The target is a tail tube protein from Ruminococcus, possibly one domain of it: MSTYTALTERSALPVNIGGTVIYCESFRISAARVMKEESTADGGTVLTNSAFRSSRLAFTGRVCITDDPEDIILGYNALVRSASGFGINYMGLSFSDCRMLSYTLEDKGGEWADVTVTVMTAEPVIREVTP

The starting binder is a nanobody: QVQLQESGGGLVQAGGSLRLSCTTSGFTSEILVISWFRQAPGEEREFVGAIVVGTGETYYADSVKGRFTISRDNAKNTFYLQMNSLKTEDTAVYYCAAALLELDEDGDLVPTDYWGQGTQVTVSS

Here is the predicted structure of the unmutated complex.
Amino acid sequence: MSTYTALTERSALPVNIGGTVIYCESFRISAARVMKEESTADGGTVLTNSAFRSSRLAFTGRVCITDDPEDIILGYNALVRSASGFGINYMGLSFSDCRMLSYTLEDKGGEWADVTVTVMTAEPVIREVTP
Amino acid sequence: QVQLQESGGGLVQAGGSLRLSCTTSGFTSEILVISWFRQAPGEEREFVGAIVVGTGETYYADSVKGRFTISRDNAKNTFYLQMNSLKTEDTAVYYCAAALLELDEDGDLVPTDYWGQGTQVTVSS
């Protein structure tokens, strides 16, 4: 049986989301499938798959805010409201057509803010191709 | 059976050099990141450096940047930590770790680390 261990002791590896580099301390991928309940002619119900499988990604870490904290907030707000997808590369993996579901940014008055970014994509993860 | 085996540790004088090896075997999923950590007696484990296997990008702790270099062989099953200009504060047990994505009990993919047993590096003044 595998033992899950977050890389809590690794250096926070960078991930660029929307032009902002997060020094990512925690990462998680959740897969999701959407199901609907539909009635049958005999009065019963059946579950149907109405959507393709999607992945929810969570990146938690820190961003540097000493120079331009307002640009980070404006950029993330734009991504949350955008109809367009974006790409993420992390740990040698490529996630395409990601849509930002939410973010939190906590400024505690220092050089760094704590951040969590949650995105979703319906596209499969692939290994990043080196140019 | 998944294994990481460190080798190449030993006693070296300050200013000297040493190359550690991390040989991987038994992995059925692709390794995403190989990292090196070190732990001195009575201290917490400290990040030394990492290589992203698919891209070759490397990252180093500030305390070793410019002195240590991570590389891999062309056969892609052995990773090296080249340590130059060694200092007495580099004395520690050095571990390599491999990170892969594995499913947890809830069906989420999370990074899972596999660790070697460590190799002692001692730097004498």

The site combines target strands carrying Phe27, Arg28 and Ile29 with loops around Ser11, Met91 and Arg127. The binder's CDR3 loop pairs with the backbone of target Ile29 and forms salt bridges to Arg28, while CDR1 rests against target Met91 and Arg127. Numbering is sequential along each chain, not by an antibody scheme. All structures and binding changes here come from computation, not experiment.

Q: What does G54R do to the starting design?

A: It is predicted to diminish binding. In CDR2, Gly54 makes a backbone hydrogen bond to target Thr130. A long, positive arginine may be hard to accommodate in this arrangement, but the mutant cannot be placed reliably on the target, so the cause is uncertain.

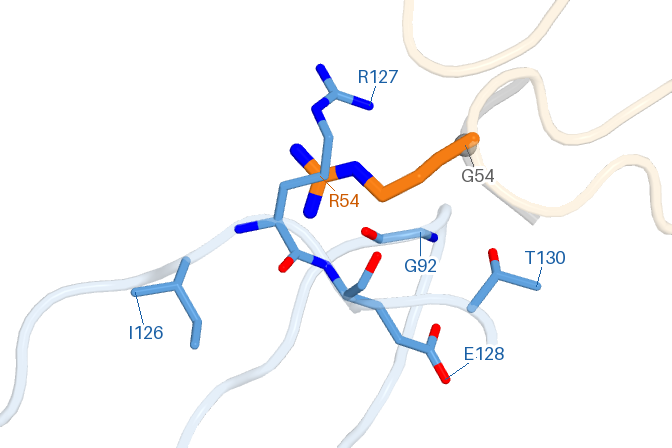
G54R overlaid on the earlier pose near target Arg127 and Thr130, with the old side chain gray, the new one orange and target residues blue. These views use one predicted model apiece and draw its polar contacts as dashes; some don't hold up in repeat predictions, and the text doesn't count them.

Q: How does T112G/D113Q fare in CDR3?

A: It brings a predicted loss. Binder Thr112 originally grazes target Tyr4, and Asp113 lies against target Leu7. The swaps add flexibility and remove a negative charge, but with no dependable model of the complex, their effects cannot be separated.

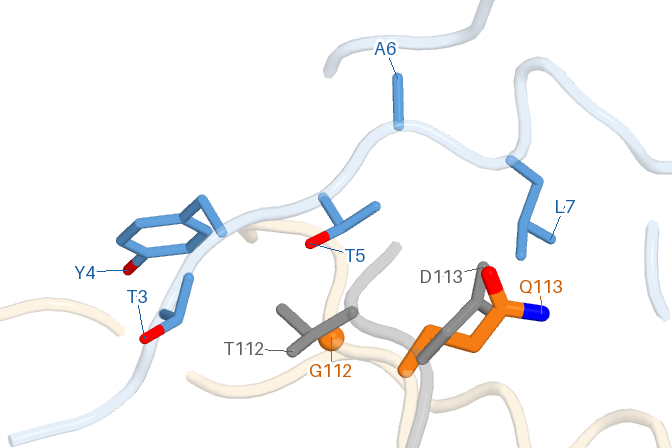
T112G/D113Q overlaid on the earlier pose, near target Tyr4 and Leu7.

Q: What happens with E30S/G54R?

A: This mutant is predicted to bind worse than the start. Serine cannot keep the salt bridge from CDR1's Glu30 to target Arg127, and the new contacts are unresolved. Since G54R loses ground alone, the serine need not be responsible.

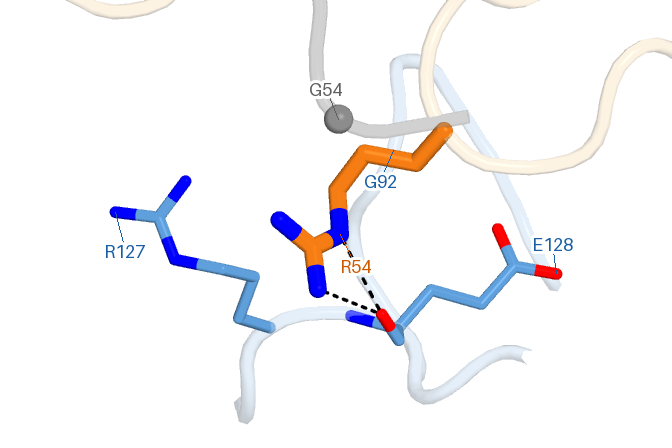
G54R near target Gly92, Arg127 and Glu128.

Q: What is the effect of T55Y in CDR2?

A: It is predicted to be harmful. Binder Thr55 sits against target Glu128. The much larger tyrosine may not fit beside that loop, although no trustworthy pose emerges to confirm this.

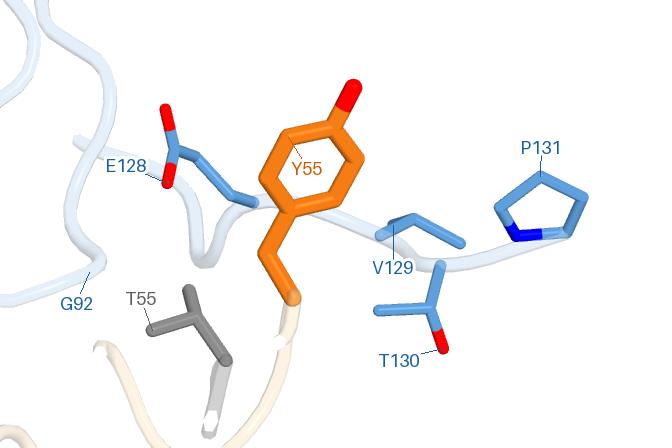
T55Y beside target Glu128, Val129 and Thr130.

Q: What about L32M/T112G?

A: The pair is predicted to diminish binding. CDR1's Leu32 makes hydrophobic contact with target Met91 and Leu93, while binder Thr112 only brushes target Tyr4. The mutant's placement is uncertain. Both swaps add flexibility, which may be costly, but neither is tested alone.

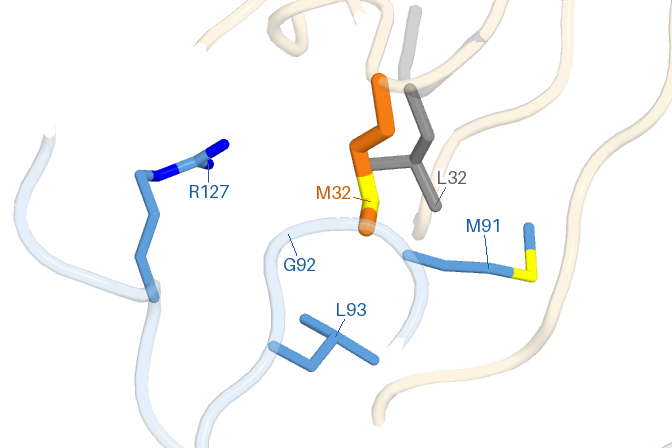
L32M near target Met91 and Leu93.

Q: How does V52D/A99S compare with the start?

A: It is predicted to bind worse. Val52 in CDR2 lightly touches target Met91 and Gly92, and Ala99 in CDR3 skims target Leu7 and Met91. Polar groups may suit this greasy neighbourhood poorly, though the new contacts cannot be established.

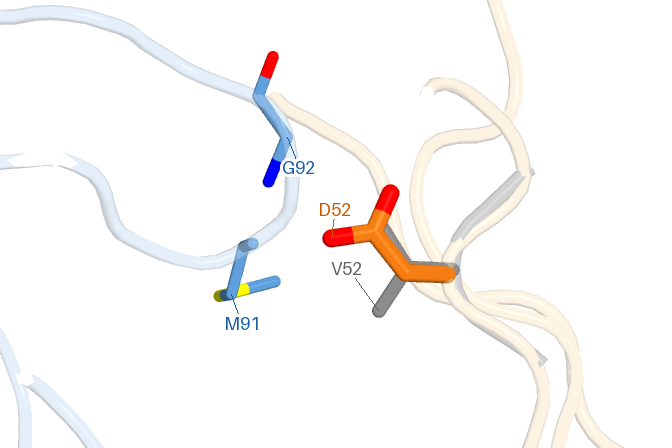
V52D overlaid on the earlier pose, near target Met91 and Gly92.

Q: What does E30I do in CDR1?

A: It is predicted to boost binding, and this mutant becomes the best design so far. Ile30 gives up the salt bridge to target Arg127 but still leans on that residue. The binder shifts, bringing its Leu101 against target Phe27. That added hydrophobic contact may outweigh the lost charge pair.

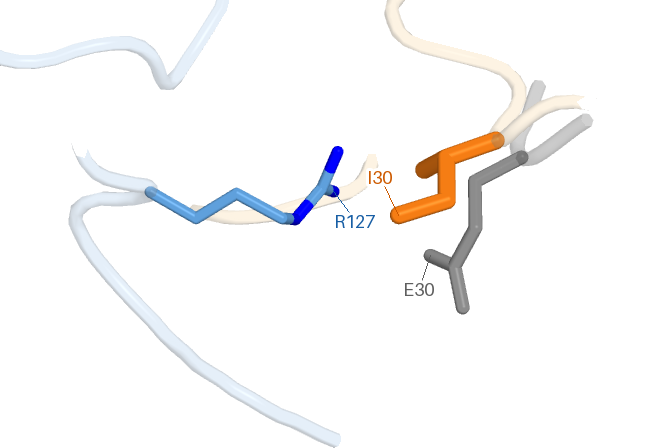
E30I beside target Arg127.

Q: What does G54R do with Ile30 in place?

A: It gives a large predicted loss. Binder Gly54 now only grazes target Arg127 and Val129, and the arginine mutant has no reliable pose. Crowding or repulsion near target Arg127 is plausible in this arrangement.

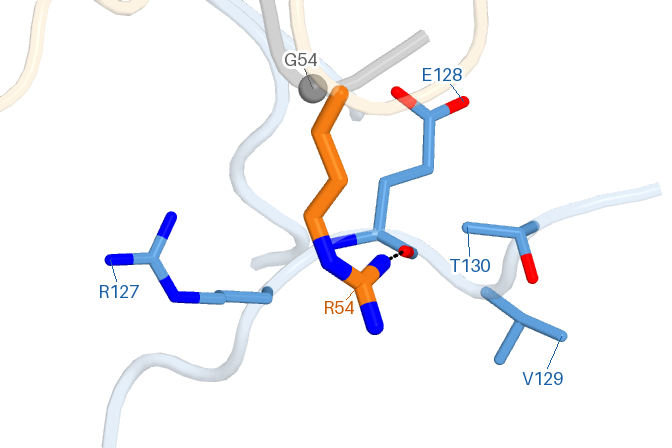
G54R near target Arg127, Glu128 and Val129.

Q: How does G54R/P111K fare?

A: The pair is predicted to bind better, and both swaps are carried forward. In CDR3, Pro111 lay against target Arg10, Phe27 and Met91. Lys111 keeps the latter two contacts, reaches target Leu13, and hydrogen bonds to target Ser11 and the backbones of Ser11 and Glu25. It also pairs backbone to backbone with target Phe27. Unlike proline, lysine has a backbone NH and a long side chain that can both donate hydrogen bonds.

The pose shifts, and binder Ile30 leaves target Arg127. Binder Arg54 rests on that arginine despite their like charges and bonds to the backbone of target Glu128. Only P111K distinguishes this mutant from the previous one, so it accounts for the turnaround. Whether Arg54 itself helps remains open.

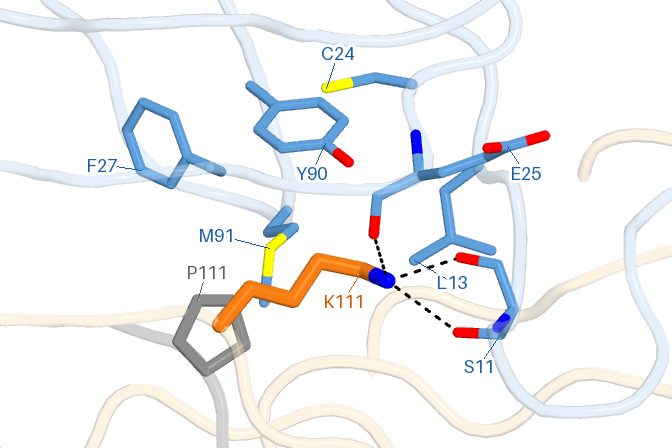
P111K among target Ser11, Leu13, Glu25, Phe27 and Met91.

Q: What follows from L101F in CDR3?

A: It is predicted to bind far worse than the best design so far. Leu101 contacts target Phe27, whereas phenylalanine also reaches target Ile29, Met91 and Leu93. These extra contacts do not explain the loss, though the rigid ring may crowd the patch.

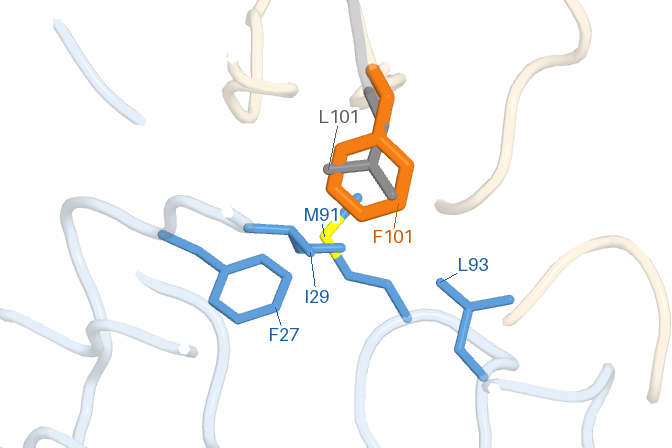
L101F among target Phe27, Ile29, Met91 and Leu93.

Q: And R54Q/L101F?

A: This too is a large predicted loss. Binder Gln54 still touches target Arg127 and removes the charge repulsion, but loses the hydrogen bond to target Glu128. Binder Phe101 makes the same contacts as in the previous mutant and could explain the loss by itself.

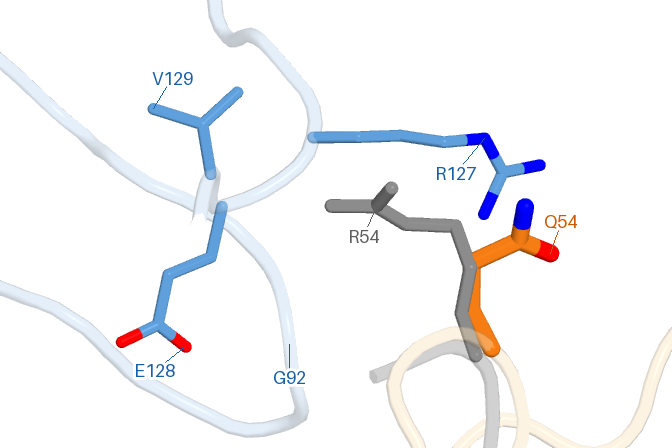
R54Q near target Arg127 and Glu128.

Q: What does L100K do in CDR3?

A: It is predicted to be harmless, with no clear gain, and is not kept. Leucine and lysine both merely brush target Met91, which probably explains the tolerance. A new contact between binder Phe37 and target Leu13 makes little apparent difference.

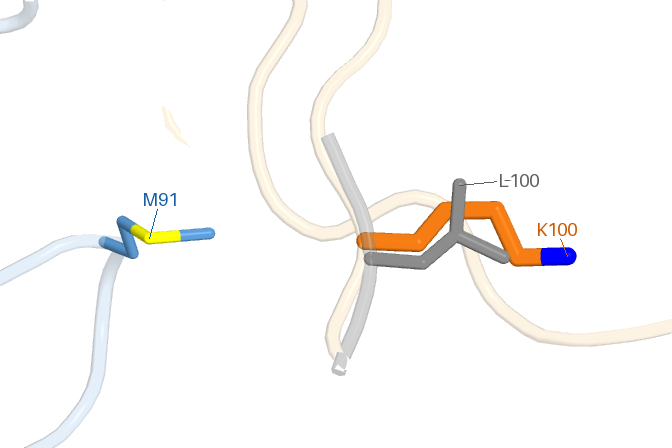
L100K near target Met91.

Q: What is the effect of K111Y?

A: It is predicted to diminish binding sharply, and no credible pose is found. Tyrosine's bulky ring presumably cannot reproduce the way lysine lies along target Leu13, Phe27 and Met91 while bonding to Ser11 and Glu25.

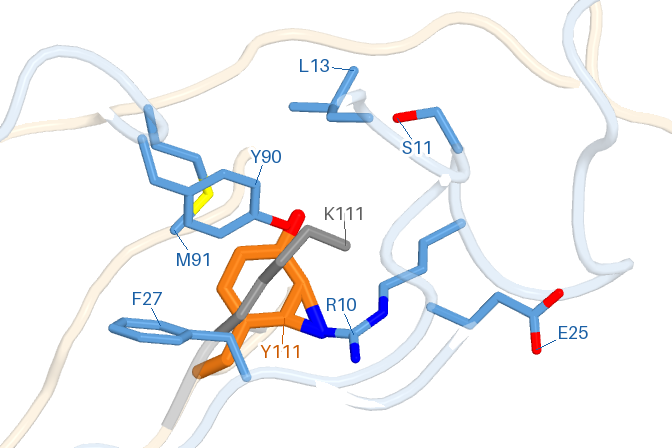
K111Y near target Ser11, Glu25 and Phe27.

Q: How does S35F/K111M fare?

A: It is predicted to be very harmful, and its contacts are unresolved. Methionine resembles lysine in shape but lacks the amino group that donates hydrogen bonds. Phenylalanine adds bulk where CDR1's Ser35 just reaches target Ser11 and Leu13. Either swap could be responsible.

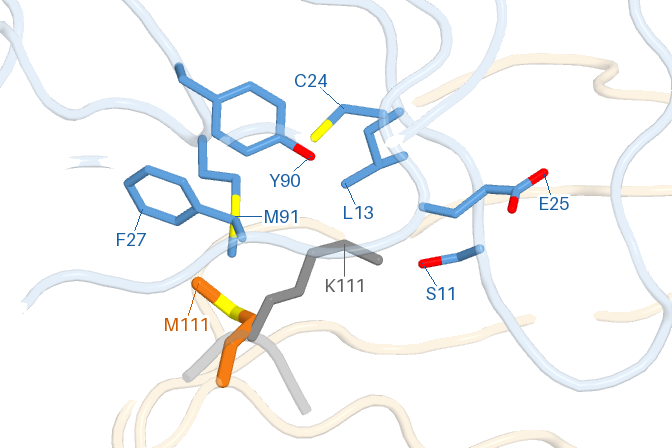
K111M overlaid on the earlier pose, near target Ser11, Leu13 and Glu25.

Q: What happens with I30E/E102V?

A: The result is a predicted gain, making this the best design so far. Binder Ile30 had no lasting contact in the current pose, and glutamate restores the salt bridge to target Arg127. CDR3 position 102 makes no steady contact as either residue. Framework Phe37 and Phe47 also gain contact with target Leu13. The salt bridge may be worth more now that isoleucine has lost its packing, but neither swap is isolated.

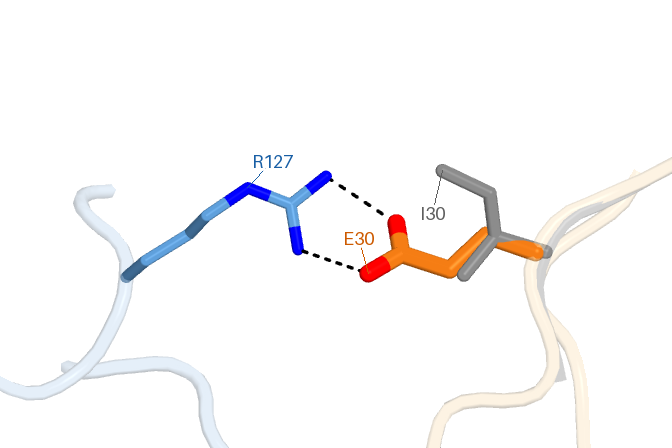
I30E beside target Arg127.

Q: What about Y59I/K111H?

A: The mutant is predicted to bind much worse. CDR2 position 59 touches target Pro14 either way. Binder His111 keeps hydrogen bonds to target Ser11 and Phe27, but loses those to the Ser11 and Glu25 backbones, along with packing against target Leu13 and Tyr90. Binder Phe37 and Phe47 also leave target Leu13. Histidine's shorter reach is a likely cause, although Y59I may contribute.

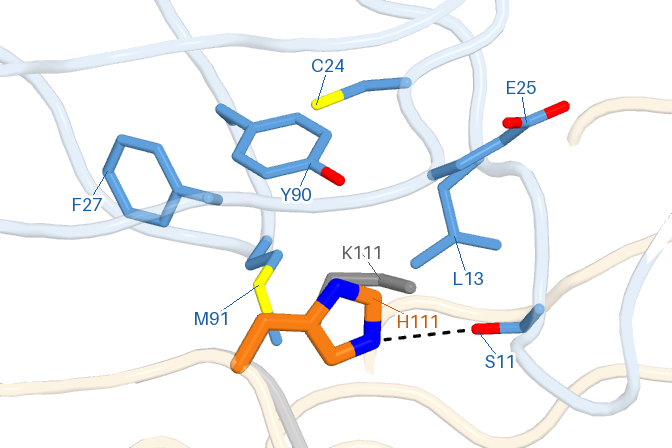
K111H among target Ser11, Leu13, Glu25, Phe27 and Tyr90.

Q: What does L101F/D108Q do in CDR3?

A: It brings a large predicted loss and leaves the pose undetermined. Binder Leu101 rests on target Phe27 and Met91, while binder Asp108 forms a salt bridge with target Arg28 and a hydrogen bond with Ser30. Neutral glutamine cannot keep the bridge, but L101F is costly alone, so the role of D108Q is unclear.

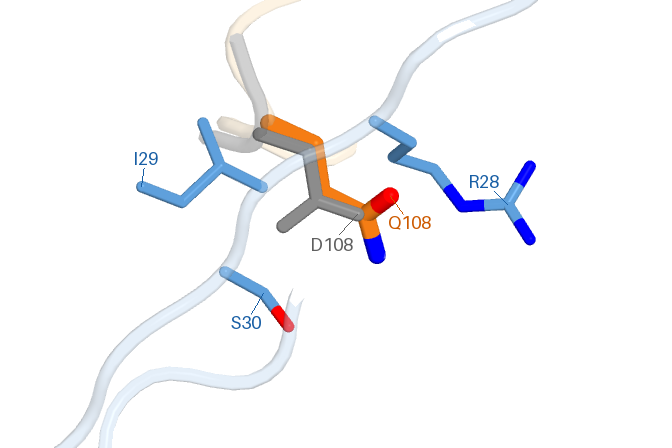
D108Q beside target Arg28, Ile29 and Ser30.

Q: How does A50G fare in CDR2?

A: Predicted binding is about unchanged, and the swap is not kept. Removing alanine's methyl group ends a faint contact with target Leu13, and binder Trp115 loses contact with target Arg10. Neither seems to matter much.

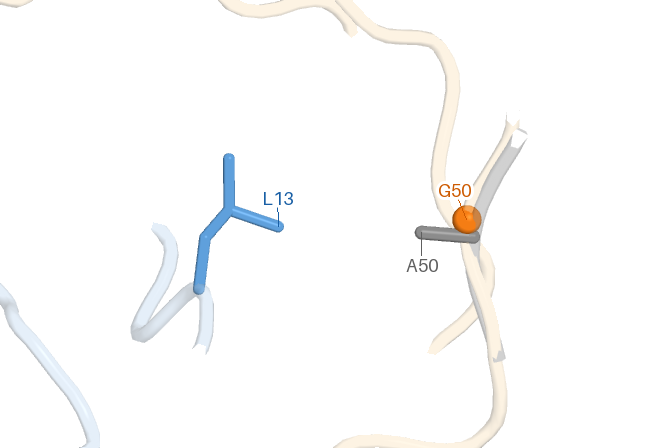
A50G near target Leu13.

The best design overall is the I30E/E102V mutant, which is predicted to bind far better than the start. With Glu30 restored, its net changes are G54R/E102V/P111K.

Its sequence is: QVQLQESGGGLVQAGGSLRLSCTTSGFTSEILVISWFRQAPGEEREFVGAIVVRTGETYYADSVKGRFTISRDNAKNTFYLQMNSLKTEDTAVYYCAAALLVLDEDGDLVKTDYWGQGTQVTVSS

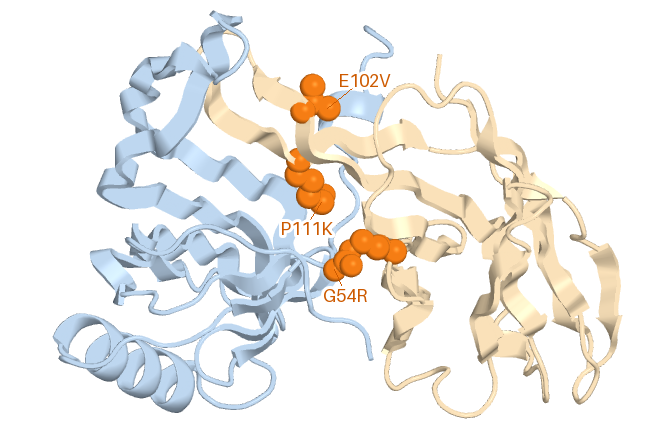
The final complex, with the target pale blue, the binder pale orange and side chains that differ from the start as orange spheres.

The predictions favor a binder whose CDR3 pairs with the target strand at Phe27 and Ile29, through the backbones of binder positions 111 and 109. Lysine is the preferred residue among those tried at 111, apparently because it both packs against hydrophobic side chains and reaches target Ser11 and Glu25. At binder position 101, leucine suits the patch at target Phe27 and Met91.

Around this core, the favored model sets hydrophobic binder residues Leu32, Val33, Phe37 and Phe47 against target Met91 or Leu13, and binder Asp113 and Trp115 hydrogen bond to the target loop from Glu9 to Ser11. Acidic binder residues meet target arginines: Glu30 pairs with Arg127, Glu44 with Arg62, and Asp104 and Asp108 with Arg28. Binder Arg45 pairs with target Glu9. Most of these contacts are not tested individually.

On the binder, the predictions tolerate Gly50 and Lys100, where contact is slight. They argue against phenylalanine at 101, replacing Lys111, arginine at 54 while proline remains at 111, and, at least in the starting design, tyrosine at 55.